# Redesigning an antibody against a MarR family regulator

The target is a MarR family transcriptional regulator from Streptomyces.

Target sequence: MTSAAEEWVPRRNVLWGSFNGLAYVPRLPPTAYALLLHMMTEQDPGGLVAATHDELGAGLAMERGMISRAMQHLVAARLVTVVRRGRFQLHPMIAAFSDPREQQRAIKALPKDMRLDVGDFEDEYERRFQLHLEEKARKAEAKAKGNVTPITKPPRLRRVH

Starting antibody Fv, numbered sequentially along each chain: VH: QVQLVQSGAEVKKPGSSVKVSCKASGYEFLMSTIHWVRQAPGQGLEWMGEIIILLNIVDYNQRFKGRVTITADESTSTAYMELSSLRSEDTAVYYCARRHLFDVSVLDIWGQGTLVTVSS VL: DIVMTQTPLSLSVTPGQPASISCRSSQSLDGDDDDDDLHWYLQKPGQSPQLLIYEEVFRASGVPDRFSGSGSGTDFTLKISRVEAEDVGVYYCMQAFSYPITFGQGTKLEIK

This is the structural model for those sequences.
């Protein structure tokens, strides 16, 4: 007979994170918070989340379209970046690591303008999300017509260069 | 002056290995991935693999199954691609190319290419 | 693996005239609503490839506005409204929708 309760052993309980970056999470829709928390529990050390939108949806009992919309908010907030399809990176300031030096190394490598701890983070999130909606609309229009003047979209991390 | 500078041309015998270097400068190496793409003479482009520098995670094209090893050295900002068990059809120009880790999935900076000639 | 098929494989164009290059994928590249993973590269003679169009419709920095991209699903098109001598080279489409990353065969653009 086992003891009345086994001690709970956290998944990756040796992970370390300074989660002060969570103070810079803007006001998000409920589905975006759910997705963020789910991704934080599913991360590999360093903040990598290897999952498709379908797999994230299965884990949250949410359809793919809901995941896609929630993801757009997390990206605008810079909490998540799409590394490629099926691989997402949590921002180093909210990600978990094997030891504190790894998180500090990852944060030091960030361009200054990619840090979460900026004074106007709510306004910046809203601006980026609105810009994303506008670019998405222009892209949909361009795809439908083929001859619509294309827009230039700089990579989101290129400002340091 | 963001750039990728590759090692020089090599002539190799069938059955041997080659290791091509790709040295990055002008940007934060950790915040990128490095892809390897080859081009046989007069042919198109073939993707070989990608290393996520920050996490030391590598995705390989299974066509090269077990013959390609991609690594990186943070301290020198250098990525490496090693191709073993060389065959004549591996004669190609080998390119490294950068993607910013948190940007769109595009290869925005390319190395100059390294010609590897496999001949008996 | 997604096969990318370009047509034509070779194109000879009088300066000032338009050009059009088609790229077709063996399966739909429509996925989620975030980023599309179809890109165009130009390889000028003796040079490395350079990014021309990303996410199907966006021009890379420094690319002239005579270049435009369009398409969705399985059918994608690169258009040059007025071909100039500097446009000579081989054009490749590239998908990163599903790994491994794959390229079209290339379309060689020549003047004349």
């Amino acid at each position: 007979m086992t003891s009345a309760a086994e001690e709970w052993v956290p998944r990756r309980n040796v992970l370390w994170g300074s989660f002060n970056g969570l103070a810079y999470v803007p006001r998000l829709p409920p589905t975006a918070y759910a997705l963020l928390l789910h991704m934080m529990t599913e991360q590999d050390p360093g903040g990598l989340v290897a999952a498709t939108h379908d797999e994230l949806g299965a884990g949250l009992a949410m359809e793919r379209g809901m995941i896609s919309r929630a993801m757009q908010h997390l990206v605008a907030a810079r909490l998540v970046t799409v590394v490629r399809r099926g691989r997402f990176q949590l921002h180093p300031m909210i990600a978990a690591f094997s030891d504190p030096r790894e998180q500090q190394r990852a944060i030091k490598a960030l361009p200054k303008d990619m840090r979460l701890d900026v004074g106007d983070f709510e306004d910046e999130y809203e601006r980026r999300f609105q810009l994303h909606l506008e670019e998405k609309a222009r892209k949909a229009e361009a795809k439908a017509k083929g001859n619509v003047t294309p827009i230039t979209k700089p990579p989101r991390l290129r400002r340091v260069h | 002056q963001v750039q990728l500078v590759q090692s020089g041309a090599e002539v190799k015998k069938p059955g041997s290995s080659v290791k091509v270097s790709c040295k990055a400068s002008g940007y934060e190496f950790l915040m990128s991935t490095i892809h390897w793409v080859r081009q046989a003479p007069g042919q198109g482009l073939e993707w070989m693999g990608e290393i996520i520098i920050l996490l030391n995670i590598v995705d390989y094209n299974q066509r090269f199954k077990g013959r390609v090893t991609i690594t990186a050295d943070e301290s020198t900002s250098t990525a490496y691609m090693e191709l073993s068990s060389l065959r004549s059809e591996d004669t190609a120009v080998y390119y490294c190319a950068r993607r910013h880790l948190f940007d769109v999935s595009v290869l925005d900076i390319w190395g100059q290419g390294t010609l590897v000639t496999v001949s008996s | 693996d997604i096969v990318m098929t370009q047509t034509p494989l070779s194109l000879s164009v009088t300066p000032g005239q338009p050009a059009s290059i088609s790229c077709r994928s063996s399966q739909s590249l429509d996925g989620d609503d975030d980023d599309d993973d179809l890109h165009w590269y130009l390889q000028k003679p003796g040079q490395s490839p350079q990014l021309l169009i990303y996410e199907e419709v966006f021009r890379a920095s420094g690319v002239p506005d005579r270049f435009s991209g369009s398409g969705s699903g399985t059918d994608f098109t690169l258009k040059i409204s007025r071909v100039e001598a500097e446009d000579v080279g081989v054009y490749y489409c590239m998908q990163a929708f599903s790994y491994p990353i794959t390229f079209g065969q290339g379309t060689k653009l020549e003047i004349k």

Every structure and binding outcome here was predicted by computer rather than measured.

1. With light G31W, the antibody was predicted to bind more loosely than the starting design. Light Gly31, in CDR-L1, had hydrogen-bonded through its backbone to target Arg64. The mutant could not be placed reliably on the target, but this loop may need glycine's flexibility or lack room for tryptophan. The starting sequence remained the working design.

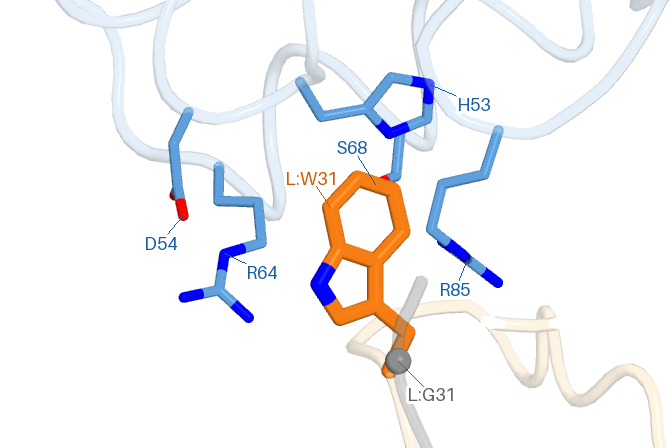
Light G31W near target His53, Arg64 and Ser68, with the old side chain gray, the new one orange and target residues blue. These views use one predicted model apiece and draw its polar contacts as dashes; the text counts only contacts that most of the models share.

2. For light V57S, predicted affinity fell relative to the working design, and the substitution was dropped. Light Val57, in CDR-L2, had rested against target Lys139. Lysine has a long hydrocarbon stem that valine probably covers better than small, polar serine, although the mutant's own contacts were uncertain.

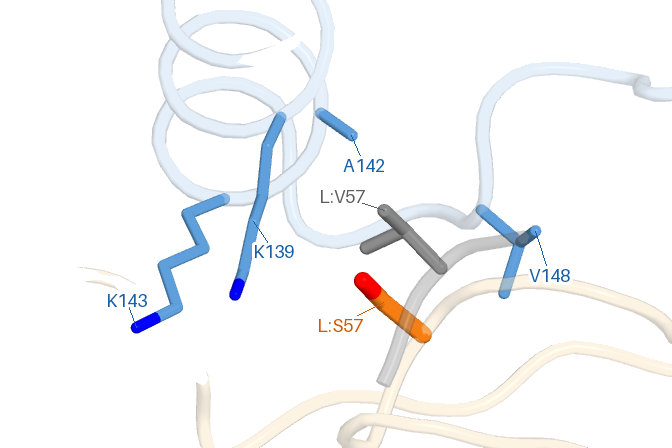
Light V57S with target Lys139, Ala142, Lys143 and Val148.

3. Together, heavy L101V and light V57E severely compromised predicted affinity and were discarded. Heavy Leu101, in CDR-H3, had packed against target Val83, and light Val57 against target Lys139. No dependable pose emerged. Shortening one nonpolar side chain and charging the other may have weakened both patches, but the effects cannot be separated.

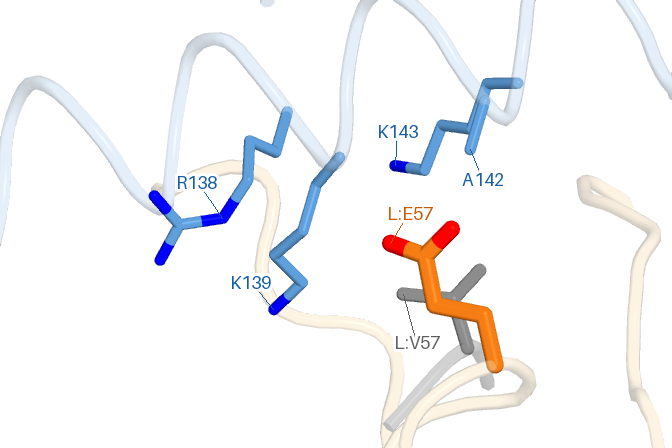
Light V57E with target Arg138, Lys139, Ala142 and Lys143.

4. The light F58N mutant's computed affinity decreased, so phenylalanine stayed. This CDR-L2 ring had lain against target Lys139, Ile151 and Lys153. Asparagine's placement was unresolved, but a small amide seems a poor replacement for such a broad nonpolar surface.

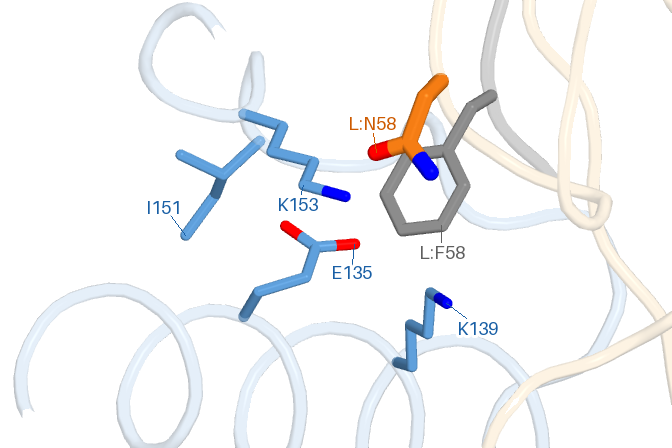
Light F58N with target Glu135, Lys139, Ile151 and Lys153.

5. Under heavy Y27H, predicted affinity moved downward, and the working design was unchanged. Heavy Tyr27, in CDR-H1, had made no consistent contact with the target, and the mutant gave no trustworthy pose. The contacts therefore do not explain the loss.

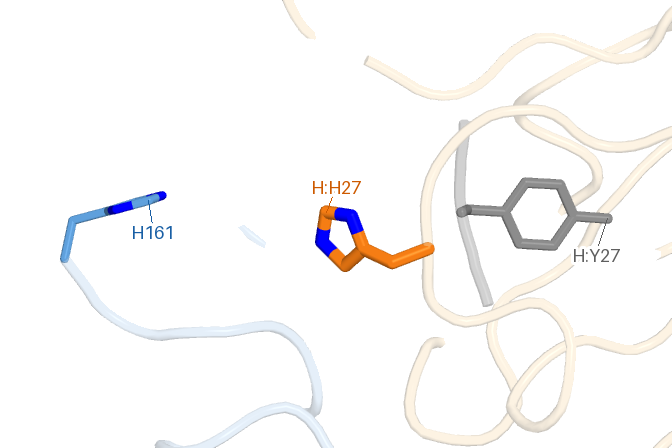
Heavy Y27H with target His161.

6. Once heavy L30H was introduced, the antibody was expected to bind more loosely, so leucine was retained. Heavy Leu30, in CDR-H1, had sat against target Arg105 and Ala109 on a helix. The new geometry was uncertain, but polar histidine may be a worse match for alanine's methyl group and arginine's stem.

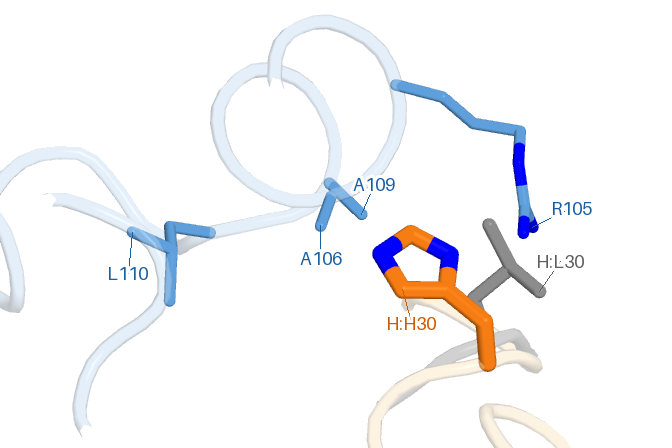
Heavy L30H laid onto the earlier design's pose, with target Arg105, Ala106, Ala109 and Leu110.

7. For heavy L54I, modelled affinity fell, and the mutant was set aside. Heavy Leu54, in CDR-H2, had touched target Ala106 on the same helix. Isoleucine is just as large but branches closer to the backbone, which suggests that shape mattered. No reliable pose was available to confirm this.

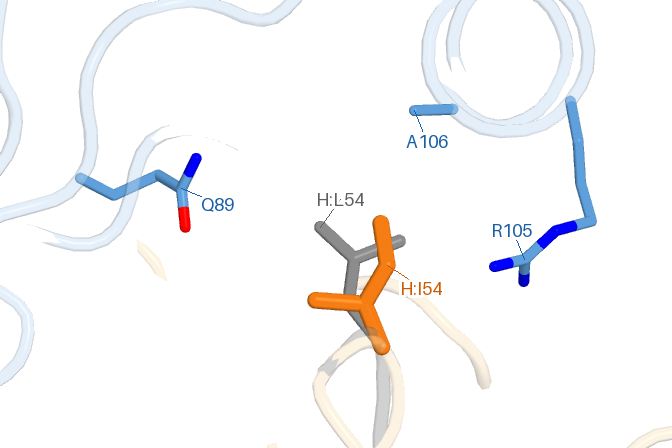
Heavy L54I laid onto the earlier design's pose, with target Gln89, Arg105 and Ala106.

8. Heavy I57L left predicted affinity about the same and was not carried forward. Either side chain at this CDR-H2 position only grazed target Leu48 and Arg87. Elsewhere, heavy Asp108 gained a salt bridge to target Arg159, while light Glu55 lost its bridge to target Lys139 and light Tyr54 lost its hydrogen bond to the backbone of target Lys153. These shifts may have cancelled out.

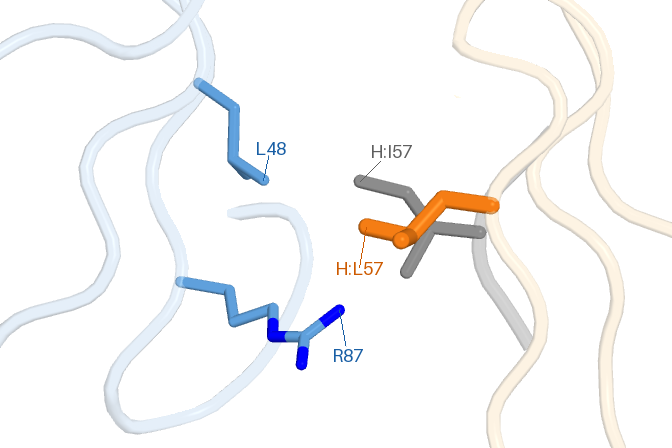
Heavy I57L with target Leu48 and Arg87.

9. With heavy D59T and light V57T combined, predicted affinity decreased, and neither was kept. Heavy Asp59, in CDR-H2, had formed salt bridges with target Arg84 and Arg87, which neutral threonine cannot do. The light substitution put a hydroxyl on the side chain that had met target Lys139. Either could have been responsible, and the mutant's pose was unclear.

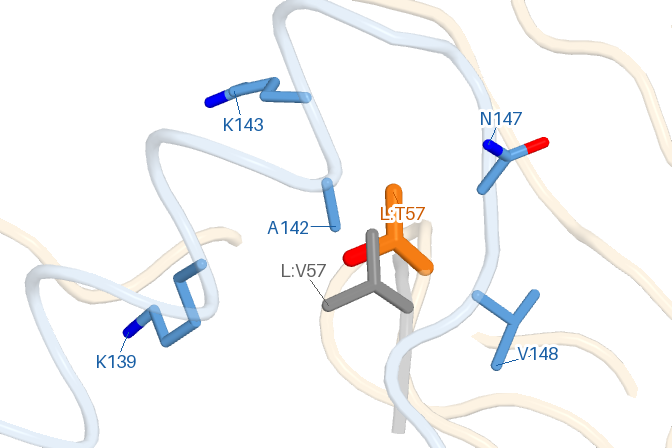
Light V57T with target Lys139, Ala142 and Lys143.

10. Under light D37Y, computed affinity moved upward, and this mutant became the working design. Light Asp37, in CDR-L1, had only brushed target Arg85, whereas tyrosine packed against it. An aromatic ring may offer arginine more than an opposite charge that scarcely reaches it. Light Asp32 also gained a backbone hydrogen bond to target His53 and contact with target Arg64, and heavy Asp103 formed a salt bridge with target Arg158.

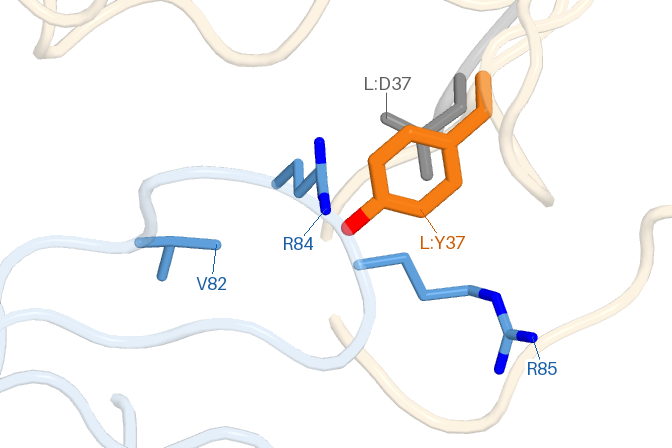
Light D37Y with target Val82, Arg84 and Arg85.

11. Once heavy S105R was added, the antibody was predicted to bind more tightly, and the substitution was kept. Heavy Ser105, in CDR-H3, had no stable contact with the target, but arginine reached target Val82 on a strand. Since valine is uncharged, length may have mattered more than charge there. The gain came although heavy Asp103 lost its bridge to target Arg158.

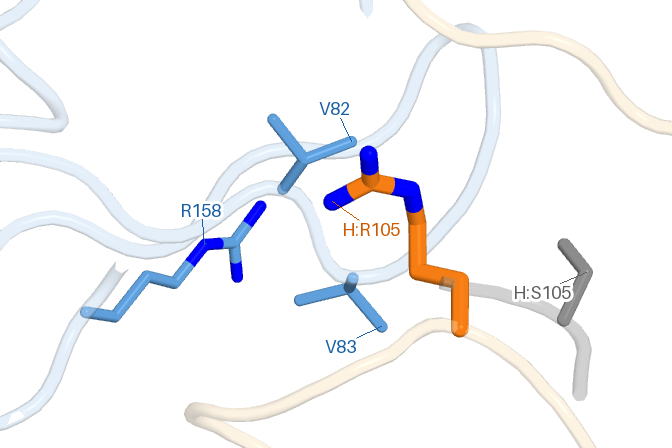
Heavy S105R with target Val82, Val83 and Arg158.

12. For light E55W, predicted affinity fell sharply, so glutamate stayed. Light Glu55, in CDR-L2, had formed salt bridges with target Lys139 and Lys153. The mutant found no convincing placement. Removing a negative charge and adding a bulky ring beside these lysines probably both contributed.

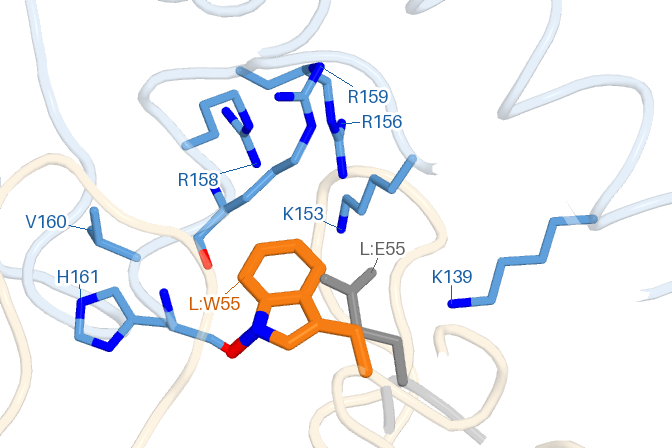
Light E55W with target Lys139, Lys153, Arg156 and Arg158.

13. Heavy L55N boosted predicted affinity and joined the working design. Heavy Leu55, in CDR-H2, had leaned on target Gly46 and Leu48, whereas asparagine hydrogen-bonded to the backbone of that glycine. Glycine leaves its backbone accessible, which plausibly suits a small polar partner. Meanwhile, light Asp33 lost contact with target His53, and light Val57 with target Ala142.

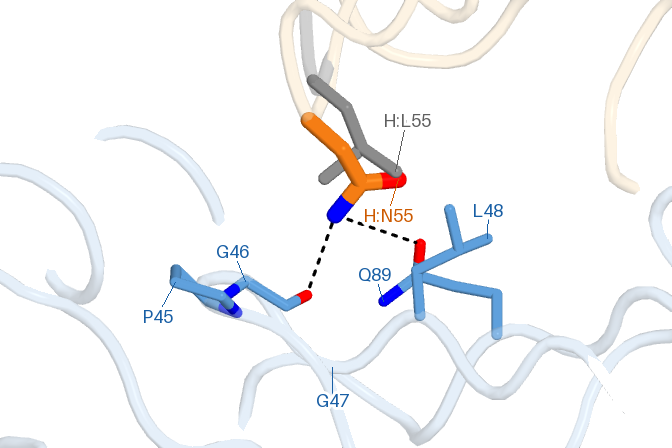
Heavy L55N with target Pro45, Gly46, Gly47 and Leu48.

14. With heavy D103K and light S98E together, computed affinity increased, and both were kept. Heavy Asp103, in CDR-H3, had by then no steady partner, but lysine packed against target Pro111 and Met114 and formed a salt bridge with target Asp113. In CDR-L3, light Ser98 had skimmed target Arg85, and glutamate made no lasting contact. Lysine looks the likelier contributor, though neither substitution was tested alone. Elsewhere, heavy Arg99, heavy Phe102 and light Asp33 gained contacts with target Val82, His91 and His53, respectively, while light Asp34 and Asp35 lost theirs with target His132 and Arg156.

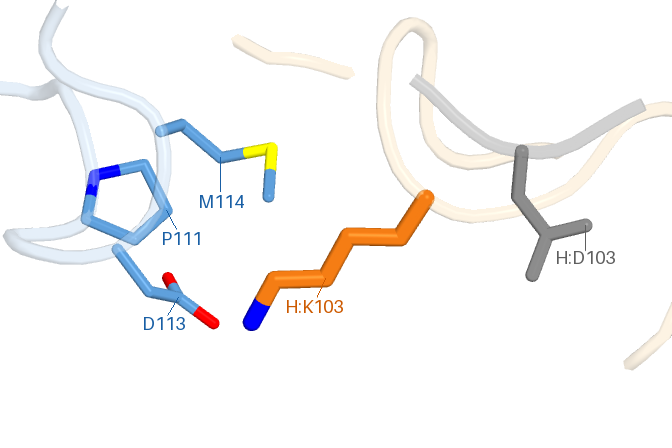
Heavy D103K with target Pro111, Asp113 and Met114, the old binder laid onto the new pose.

That last mutant was the best overall and was predicted to bind far better than the start. It carried heavy L55N, D103K and S105R, plus light D37Y and S98E.

Final sequence: VH: QVQLVQSGAEVKKPGSSVKVSCKASGYEFLMSTIHWVRQAPGQGLEWMGEIIILNNIVDYNQRFKGRVTITADESTSTAYMELSSLRSEDTAVYYCARRHLFKVRVLDIWGQGTLVTVSS VL: DIVMTQTPLSLSVTPGQPASISCRSSQSLDGDDDDDYLHWYLQKPGQSPQLLIYEEVFRASGVPDRFSGSGSGTDFTLKISRVEAEDVGVYYCMQAFEYPITFGQGTKLEIK

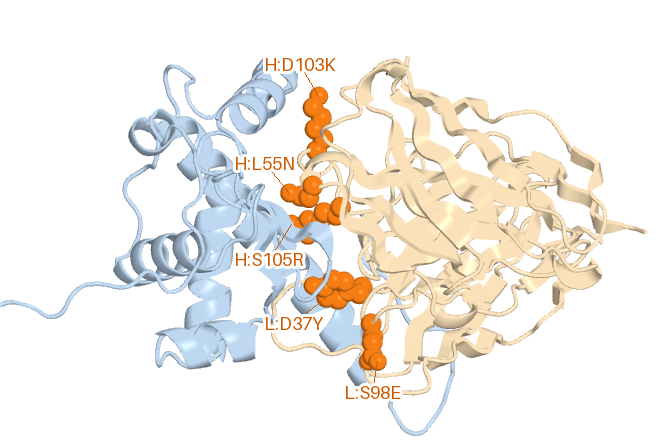
The whole final complex, with the target pale blue, the binder pale orange and side chains that differ from the start as orange spheres.

Against this target, the predictions favor charges matched patch by patch. In the final model, heavy Asp59 paired with target Arg84 and Arg87, and heavy Glu74 with target Arg105. Light Asp36, Glu55 and Glu56 gathered around target Lys139 and Lys143, while heavy Lys103 met the acidic target Asp113.

They also favor nonpolar or aromatic packing: heavy Leu30 on the target helix around Ala109, heavy Phe102 by target His91, light Val57 and Phe58 along target Lys139, and light Tyr37 on target Arg85. Heavy Arg99 supplied hydrogen bonds to the backbone of target Val82 and Val83. A small amide was preferred at heavy position 55 and a long arginine at heavy position 105, though the reasons are tentative: in the final model, the former simply packed against target Leu48 and the latter lay near the like charge of target Lys139.

The predictions argue against bulky rings at light Gly31 or Glu55, polar replacements for light Val57 or Phe58, histidine at heavy Tyr27 or Leu30, and even the modest change from leucine to isoleucine at heavy position 54.